# Nanobody interface swaps against a polymerase nucleotidyl transferase domain

The target was a polymerase nucleotidyl transferase domain-containing protein from the PVC group.

Target sequence: MLENLPAPLLPHADALRQCLEAFDRVMPVQAVYLFGSYARGDARPDSDVDLCIVSEGAERQLEAAARLRHVMWDIWPRPSFTLVPIAPGRLAEKKSCGDHFFKTVLEEGIRLASKN

Starting nanobody, numbered sequentially: QVQLQESGGGLVQAGGSLRLSCTASGRTSGIIEMTWFRQAPGKEREFVATVDWSGGNTDYADSVKGRFTISRDNAKNTVYLQMNSLKPEDTAVYYCAALAFIRTGPGEESDYWGQGTQVTVSS

Co-folded model of the target and the binder:
Amino acid sequence: MLENLPAPLLPHADALRQCLEAFDRVMPVQAVYLFGSYARGDARPDSDVDLCIVSEGAERQLEAAARLRHVMWDIWPRPSFTLVPIAPGRLAEKKSCGDHFFKTVLEEGIRLASKN
Amino acid sequence: QVQLQESGGGLVQAGGSLRLSCTASGRTSGIIEMTWFRQAPGKEREFVATVDWSGGNTDYADSVKGRFTISRDNAKNTVYLQMNSLKPEDTAVYYCAALAFIRTGPGEESDYWGQGTQVTVSS
Repeated sequence: MLENLPAPLLPHADALRQCLEAFDRVMPVQAVYLFGSYARGDARPDSDVDLCIVSEGAERQLEAAARLRHVMWDIWPRPSFTLVPIAPGRLAEKKSCGDHFFKTVLEEGIRLASKN
Repeated sequence: QVQLQESGGGLVQAGGSLRLSCTASGRTSGIIEMTWFRQAPGKEREFVATVDWSGGNTDYADSVKGRFTISRDNAKNTVYLQMNSLKPEDTAVYYCAALAFIRTGPGEESDYWGQGTQVTVSS
């Protein structure tokens, strides 16, 4: 379920929904945050859509990112995505220890999807 | 973008130890996670150990738990893999990889790989 999608991304809503559904089929997706230029409101048409994928399946982040990229291979047309997966417990630890990147994701990011 | 250079490989007797290093250069401020993989001849590349770049959380493949330790020195942009109690089945090319968020243009890669370093454990 997509929420809070910024206007520049509305034309891509169906592709984004399909990608998020594909992600959830290979690992449980607890939340998705949009960050970067689309979240700040300064994206250009060729900007990547930067997504933080919160998933219990993302304890090994590099492998999780590769898996997520693979399952959206044939979902087209769409903008380019940059995917930063992270497990919920790991994300909480990053916030509490003051990790600049993940604090920025949580503070400036737009939550596009969540499960309780 | 990010360049990774492994070092420390070599030949060692079973039961011995080696310490691998992986030094990152270029745009290292975007590194999120550093991971060691290994690949033996004729086998698929397999996960060995990972460490996140902040917070210090680690994970290990079951086959190396208790024998290998991953650590990092952020000031030197370096990750280490201390390999103790080495076995012949640990023989492989060991690769360092980084997950990094770097934005300089559209379509930038998020994973970066070193060239690999050979570890050979003789029985």

All structures and binding outcomes here were predicted from models, and none was measured.

## p.Ser54Ala/p.Asn57Ser/p.Ser110Ala

With p.Ser54Ala/p.Asn57Ser/p.Ser110Ala, the binder was predicted to hold the target less firmly than the starting design. The alanines removed hydroxyls that had hydrogen-bonded to the target: Lys94 and Asp99 from CDR2 position 54, and Arg69 from CDR3 position 110. Binder Ser57 kept a bond to target Glu93 but stopped packing on Arg90. The missing hydroxyls plausibly outweighed small gains elsewhere, and the start remained the running best.

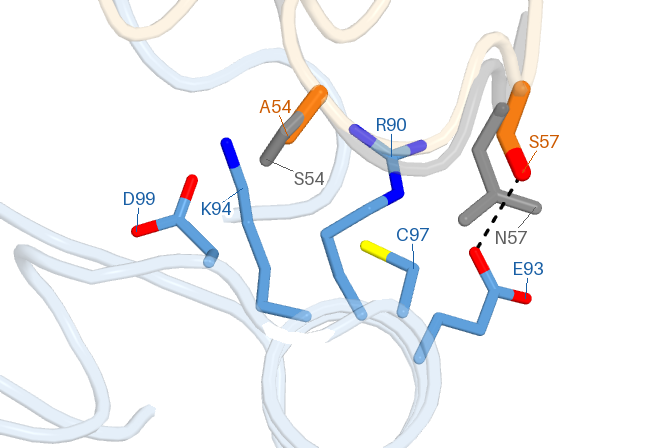
The p.Ser54Ala/p.Asn57Ser swaps near target Arg90, Glu93, Lys94 and Asp99, with old side chains gray, new ones orange and target residues blue. Each close-up shows one of several predicted models, with close polar atoms joined by dashes; the discussion ignores those that don't recur across predictions.

## p.Ile32Trp/p.Asn57Glu/p.Ser110Asp

Due to p.Ile32Trp/p.Asn57Glu/p.Ser110Asp, the predicted interaction was severely undermined. No reliable pose emerged, so any explanation is inferred from the old contacts. Ile32 in CDR1 had nestled against target Val84, Phe101 and Phe102, where tryptophan may have been too bulky. Binder Glu57 also risked repelling target Glu93.

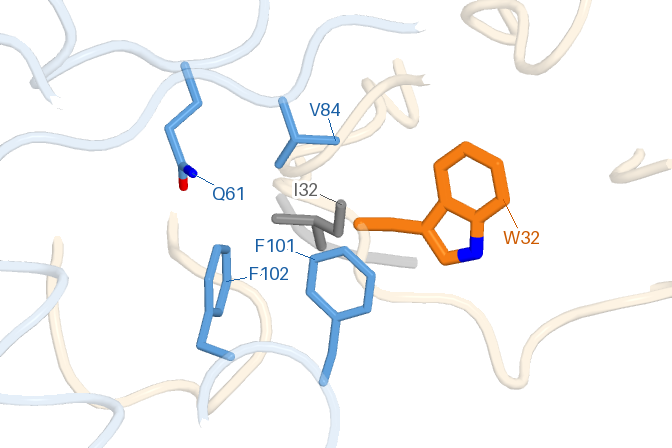
The p.Ile32Trp swap laid onto the earlier pose, beside target Val84, Phe101 and Phe102.

## p.Asp52Tyr/p.Leu99Asn

For p.Asp52Tyr/p.Leu99Asn, the prediction was a major impairment, with no dependable placement on the target. Asp52 in CDR2 had formed salt bridges to target Arg90 and Lys94, which neutral tyrosine could not reproduce. Leu99 in CDR3 had rested on target Gln61 and Leu62, and asparagine offered less hydrophobic surface.

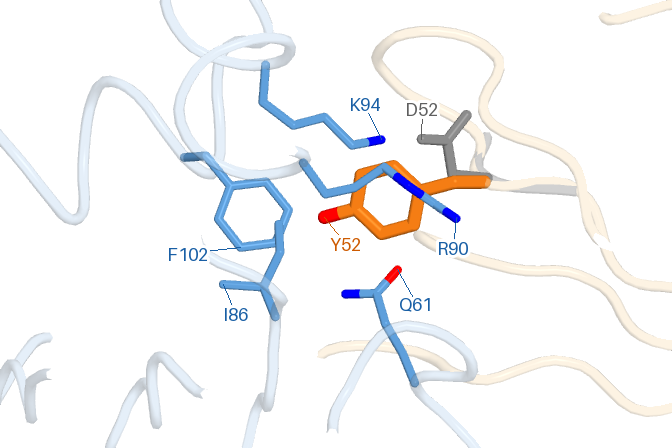
The p.Asp52Tyr swap superposed on the earlier pose, near target Arg90 and Lys94.

## p.Pro106Leu/p.Ser110Tyr

In this binder, p.Pro106Leu/p.Ser110Tyr reduced predicted binding. Tyr110 in CDR3 traded a hydrogen bond to target Arg69 for packing on Arg69, Thr82 and Leu83. Binder Leu106 lost proline's contact with target Asp46, while neighboring Gly107 lost its backbone bond to target Asp48, suggesting that proline had helped shape the loop. Binder Ser54 also stopped packing on target Asp99.

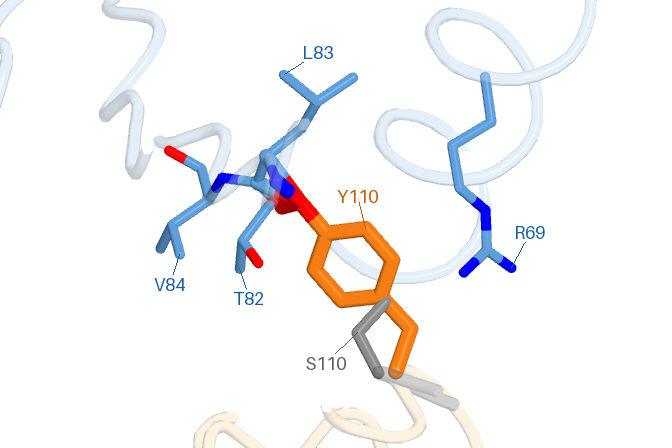
The p.Ser110Tyr swap with target Arg69, Thr82, Leu83 and Val84.

## p.Asp52Ile/p.Ser54Asp/p.Gly55Thr

What p.Asp52Ile/p.Ser54Asp/p.Gly55Thr produced was far weaker predicted binding. The CDR2 mutant had no trustworthy pose. Ile52 removed the charge that had paired with target Arg90 and Lys94, and Asp54 put an acid where serine had bonded to target Asp99. Binder Gly55 had made no consistent contact, though threonine might have strained the loop.

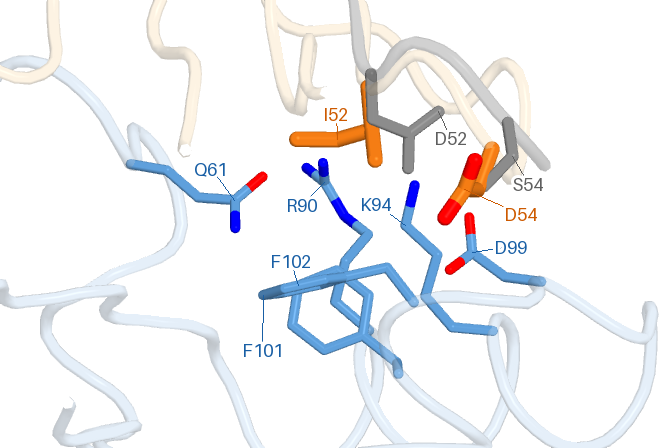
The p.Asp52Ile/p.Ser54Asp swaps overlaid on the earlier pose, near target Arg90, Lys94 and Asp99.

## p.Asp59Trp/p.Phe101Tyr

With p.Asp59Trp/p.Phe101Tyr, the binder was expected to hold the target much less firmly. Its position became uncertain. Tryptophan could not replace the salt bridge from CDR2 Asp59 to target Arg60. The binder's Phe101, in CDR3, had packed against target Phe35, Asp50, Thr82 and Phe101, perhaps leaving little room for an added hydroxyl.

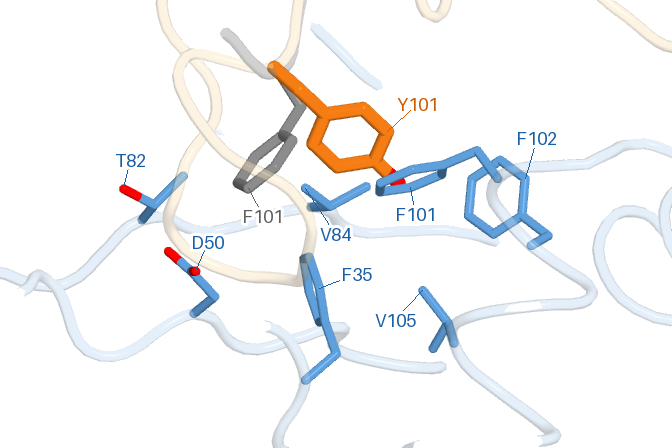
The p.Phe101Tyr swap laid onto the earlier pose, among target Phe35, Asp50, Thr82 and Phe101.

## p.Ile32His/p.Ser54Arg/p.Asn57His

Due to p.Ile32His/p.Ser54Arg/p.Asn57His, the modeled interaction was badly undermined, leaving no convincing pose. Binder His32 brought polarity to the hydrophobic patch around target Phe101 and Phe102. Binder Arg54 might have paired with target Asp99, but also risked crowding and repelling Lys94. Binder His57 replaced an amide that had bonded to target Glu93.

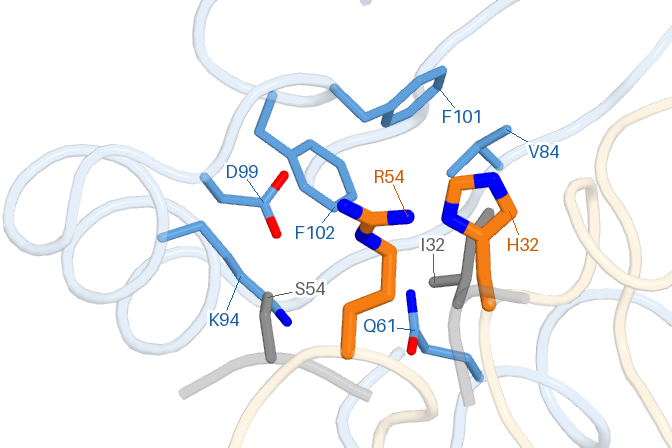
The p.Ile32His/p.Ser54Arg swaps with target Lys94, Asp99, Phe101 and Phe102.

## p.Ser54Lys/p.Gly107Asn/p.Asp111Met

The forecast for p.Ser54Lys/p.Gly107Asn/p.Asp111Met was a severe impairment. No pose could be assigned reliably. Asp111 in CDR3 had touched target Leu62 and formed a salt bridge with Arg69, and methionine lacked the charge for that bridge. Binder Lys54 may have repelled target Lys94, while replacing Gly107 may have disturbed the backbone that met target Asp48.

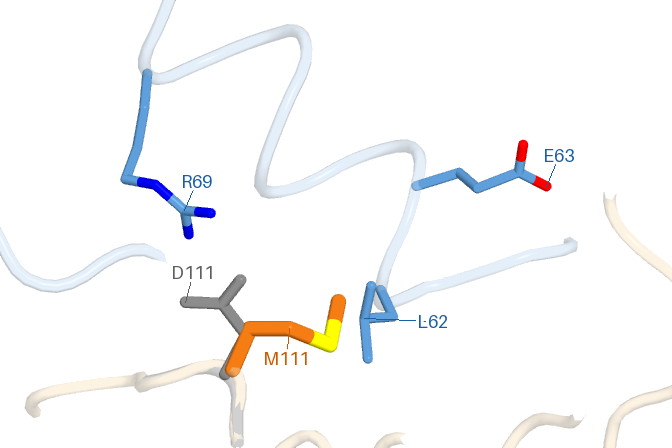
The p.Asp111Met swap superposed on the earlier pose, beside target Leu62, Glu63 and Arg69.

## p.Ser54Thr/p.Asn57Gln/p.Leu99Phe

In this binder, p.Ser54Thr/p.Asn57Gln/p.Leu99Phe boosted predicted binding, and the mutant became the running best. Binder Phe99 kept leucine's contacts with target Gln61 and Leu62 and also reached Ala65, Val84 and Pro85, spanning a helix and a strand. Binder Thr54 preserved the hydrogen bonds to target Lys94 and Asp99, while Gln57 bonded to target Arg90 and packed on Arg90 and Glu93.

Elsewhere, binder Tyr60 gained a backbone bond to target Arg60, Asp52 gained packing on target Arg90, and Ile32 lost touch with target Val84. Broader hydrophobic coverage was a plausible source of the gain, but no swap was tested alone.

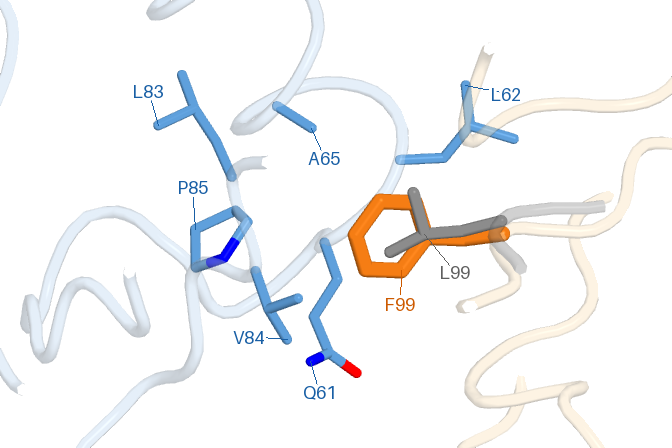
The p.Leu99Phe swap with target Gln61, Leu62, Ala65, Val84 and Pro85.

## p.Thr54Met/p.Asp59Gly

What p.Thr54Met/p.Asp59Gly produced was much weaker computed binding than the new running best, and no credible pose. Methionine removed the hydroxyl that had served target Lys94 and Asp99, and glycine removed the acid facing target Arg60. Either loss could have loosened CDR2.

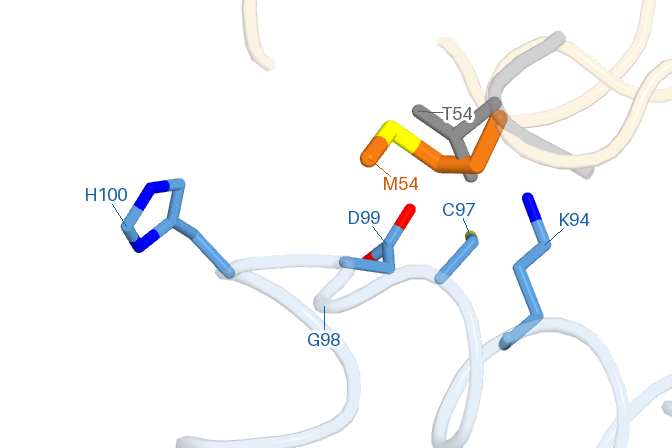
The p.Thr54Met swap overlaid on the earlier pose, near target Lys94, Cys97 and Asp99.

## p.Glu33Ile/p.Thr54His/p.Gly107Gln

With p.Glu33Ile/p.Thr54His/p.Gly107Gln, the binder was predicted to hold the target far less firmly. Its placement was unresolved. Glu33 in CDR1 had hydrogen-bonded to the backbone of target Gln61 and Leu62 and paired with Arg90, none of which isoleucine's side chain could do. The swaps at binder positions 54 and 107 also put larger residues where small ones had fitted.

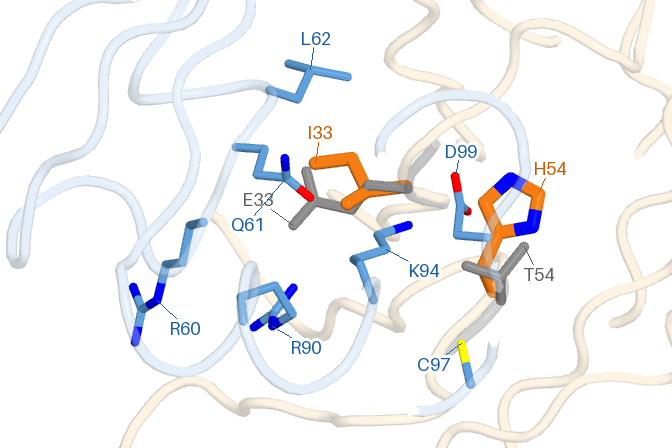
The p.Glu33Ile/p.Thr54His swaps laid onto the earlier pose, near target Gln61, Leu62, Arg90, Lys94 and Asp99.

## p.Gln57Ser/p.Phe101Ile

Due to p.Gln57Ser/p.Phe101Ile, the predicted interaction was reinforced, and both swaps entered the running best. Binder Ser57 kept packing on target Arg90 and hydrogen-bonded to Glu93 instead of Arg90. Binder Ile101 gave up target Phe35, Asp50 and Thr82, retained target Phe101 and picked up Val84.

A compact branched side chain may have suited that hydrophobic spot better, although the contacts alone did not explain the gain. Ser57 had also appeared in the first mutant, so its value could not be separated from the accompanying swaps.

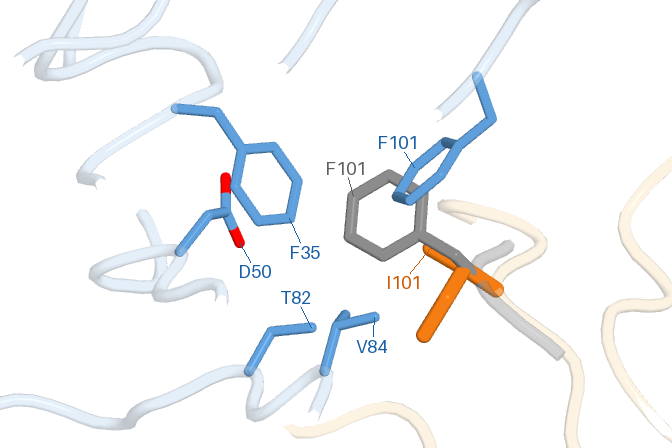
The p.Phe101Ile swap with target Phe35, Asp50, Thr82, Val84 and Phe101.

## p.Ile32Phe/p.Glu33Leu/p.Phe99Arg

For p.Ile32Phe/p.Glu33Leu/p.Phe99Arg, a large impairment was predicted, without a reliable pose. Binder Arg99 brought a charge to the largely nonpolar surface of target Leu62, Ala65, Val84 and Pro85. Binder Leu33 could not accept hydrogen bonds from the target backbone, and Phe32 added bulk beside target Phe101 and Phe102.

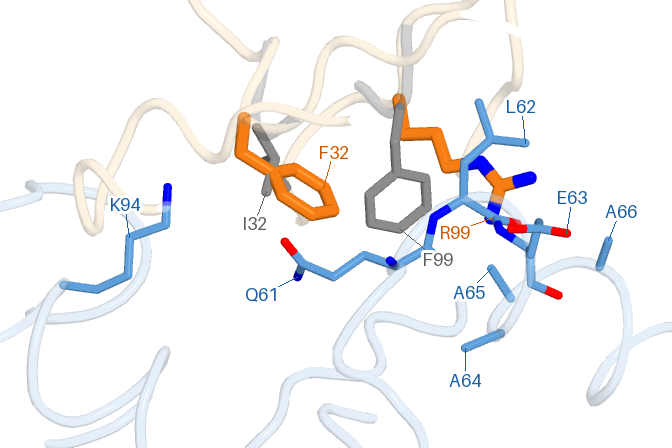
The p.Phe99Arg/p.Ile32Phe swaps superposed on the earlier pose, with target Gln61, Leu62, Ala65 and Lys94.

## p.Ile32Phe/p.Asp59Leu

In this binder, p.Ile32Phe/p.Asp59Leu sharply reduced expected binding. The pose was again doubtful. Leucine removed the acid that had paired with target Arg60. Phenylalanine might have complemented target Phe101 and Phe102 chemically, yet fitted less well than isoleucine. Neither explanation was tested separately.

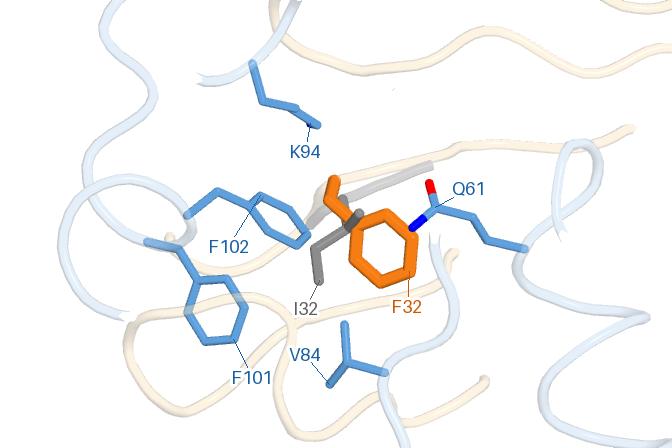
The p.Ile32Phe swap overlaid on the earlier pose, beside target Val84, Phe101 and Phe102.

## p.Thr54Gly/p.Arg103Leu

What p.Thr54Gly/p.Arg103Leu produced was far weaker predicted binding. Binder Gly54 lost the hydrogen bonds to target Lys94 and Asp99, and nearby Asp52 stopped packing on that lysine. Arg103 in CDR3 had lain against target Phe35 and formed a salt bridge with Asp50, whereas leucine only grazed Asp50. Losing polar anchors in two loops probably explained the drop.

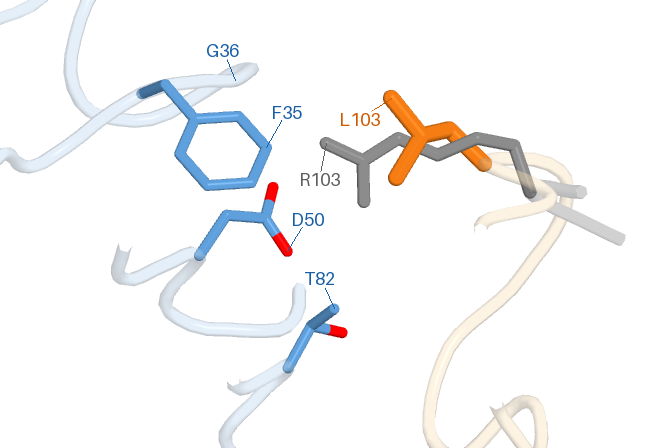
The p.Arg103Leu swap with target Phe35, Gly36, Asp50 and Thr82.

## p.Ile32Asn/p.Ser57Lys/p.Ile101Arg

With p.Ile32Asn/p.Ser57Lys/p.Ile101Arg, the modeled binder held the target much less firmly. It adopted a different pose, in which binder Asn32 made no lasting contact and Lys57 sat near the like charge of target Arg40. Binder Arg101 packed on target Phe101 and Phe102 and made a backbone bond with Gln61. Making both isoleucines polar may have dislodged the original arrangement.

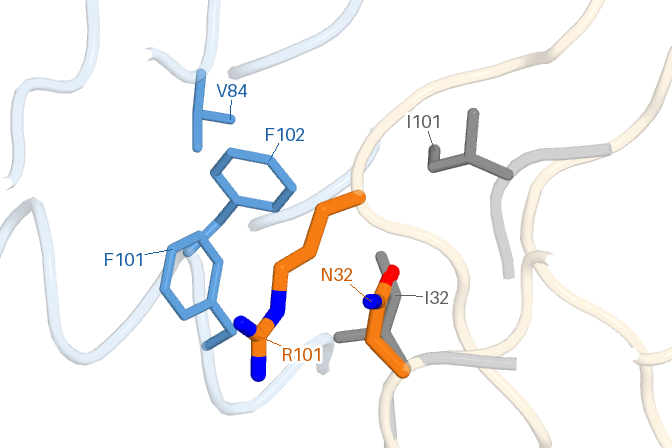
The p.Ile101Arg/p.Ile32Asn swaps near target Val84, Phe101 and Phe102, with the old binder laid onto the new pose.

## The final design

The best design overall carried p.Ser54Thr/p.Asn57Ser/p.Leu99Phe/p.Phe101Ile relative to the start. It was predicted to bind far better, with a confidently modeled interface.

Final sequence: QVQLQESGGGLVQAGGSLRLSCTASGRTSGIIEMTWFRQAPGKEREFVATVDWTGGSTDYADSVKGRFTISRDNAKNTVYLQMNSLKPEDTAVYYCAAFAIIRTGPGEESDYWGQGTQVTVSS

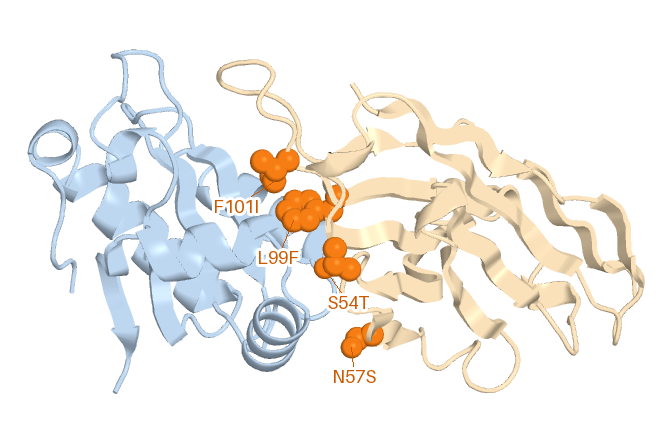
The whole final complex, with the target pale blue, the binder pale orange and side chains differing from the start as orange spheres.

## What the target wants

The predictions favored hydrophobic side chains of well-matched size. Binder Phe99 covered target Leu62, Ala65, Val84 and Pro85, while Ile32 and Ile101 together met target Val84, Phe101 and Phe102. Framework Phe37 and Phe47, never varied, packed around target Arg60, Leu62 and Glu63.

They also favored keeping the charged anchors: binder Asp52 with target Lys94, Asp59 with Arg60, Asp111 with Arg69, Arg103 with Asp50, and Glu33 with the Gln61 and Leu62 backbone. Small hydroxyl side chains suited binder position 54 (target Lys94 and Asp99), position 57 (Glu93) and position 110 (Arg69). Binder Pro106 and Gly107 fitted the target's acidic loop at Asp46 and Asp48.

The models disfavored mutants that neutralized an anchor, removed the hydroxyl at binder position 54, replaced Ile32 with an aromatic or polar residue, or put charge into the hydrophobic contacts. Because every mutant combined swaps, these preferences remain inferences at any single position.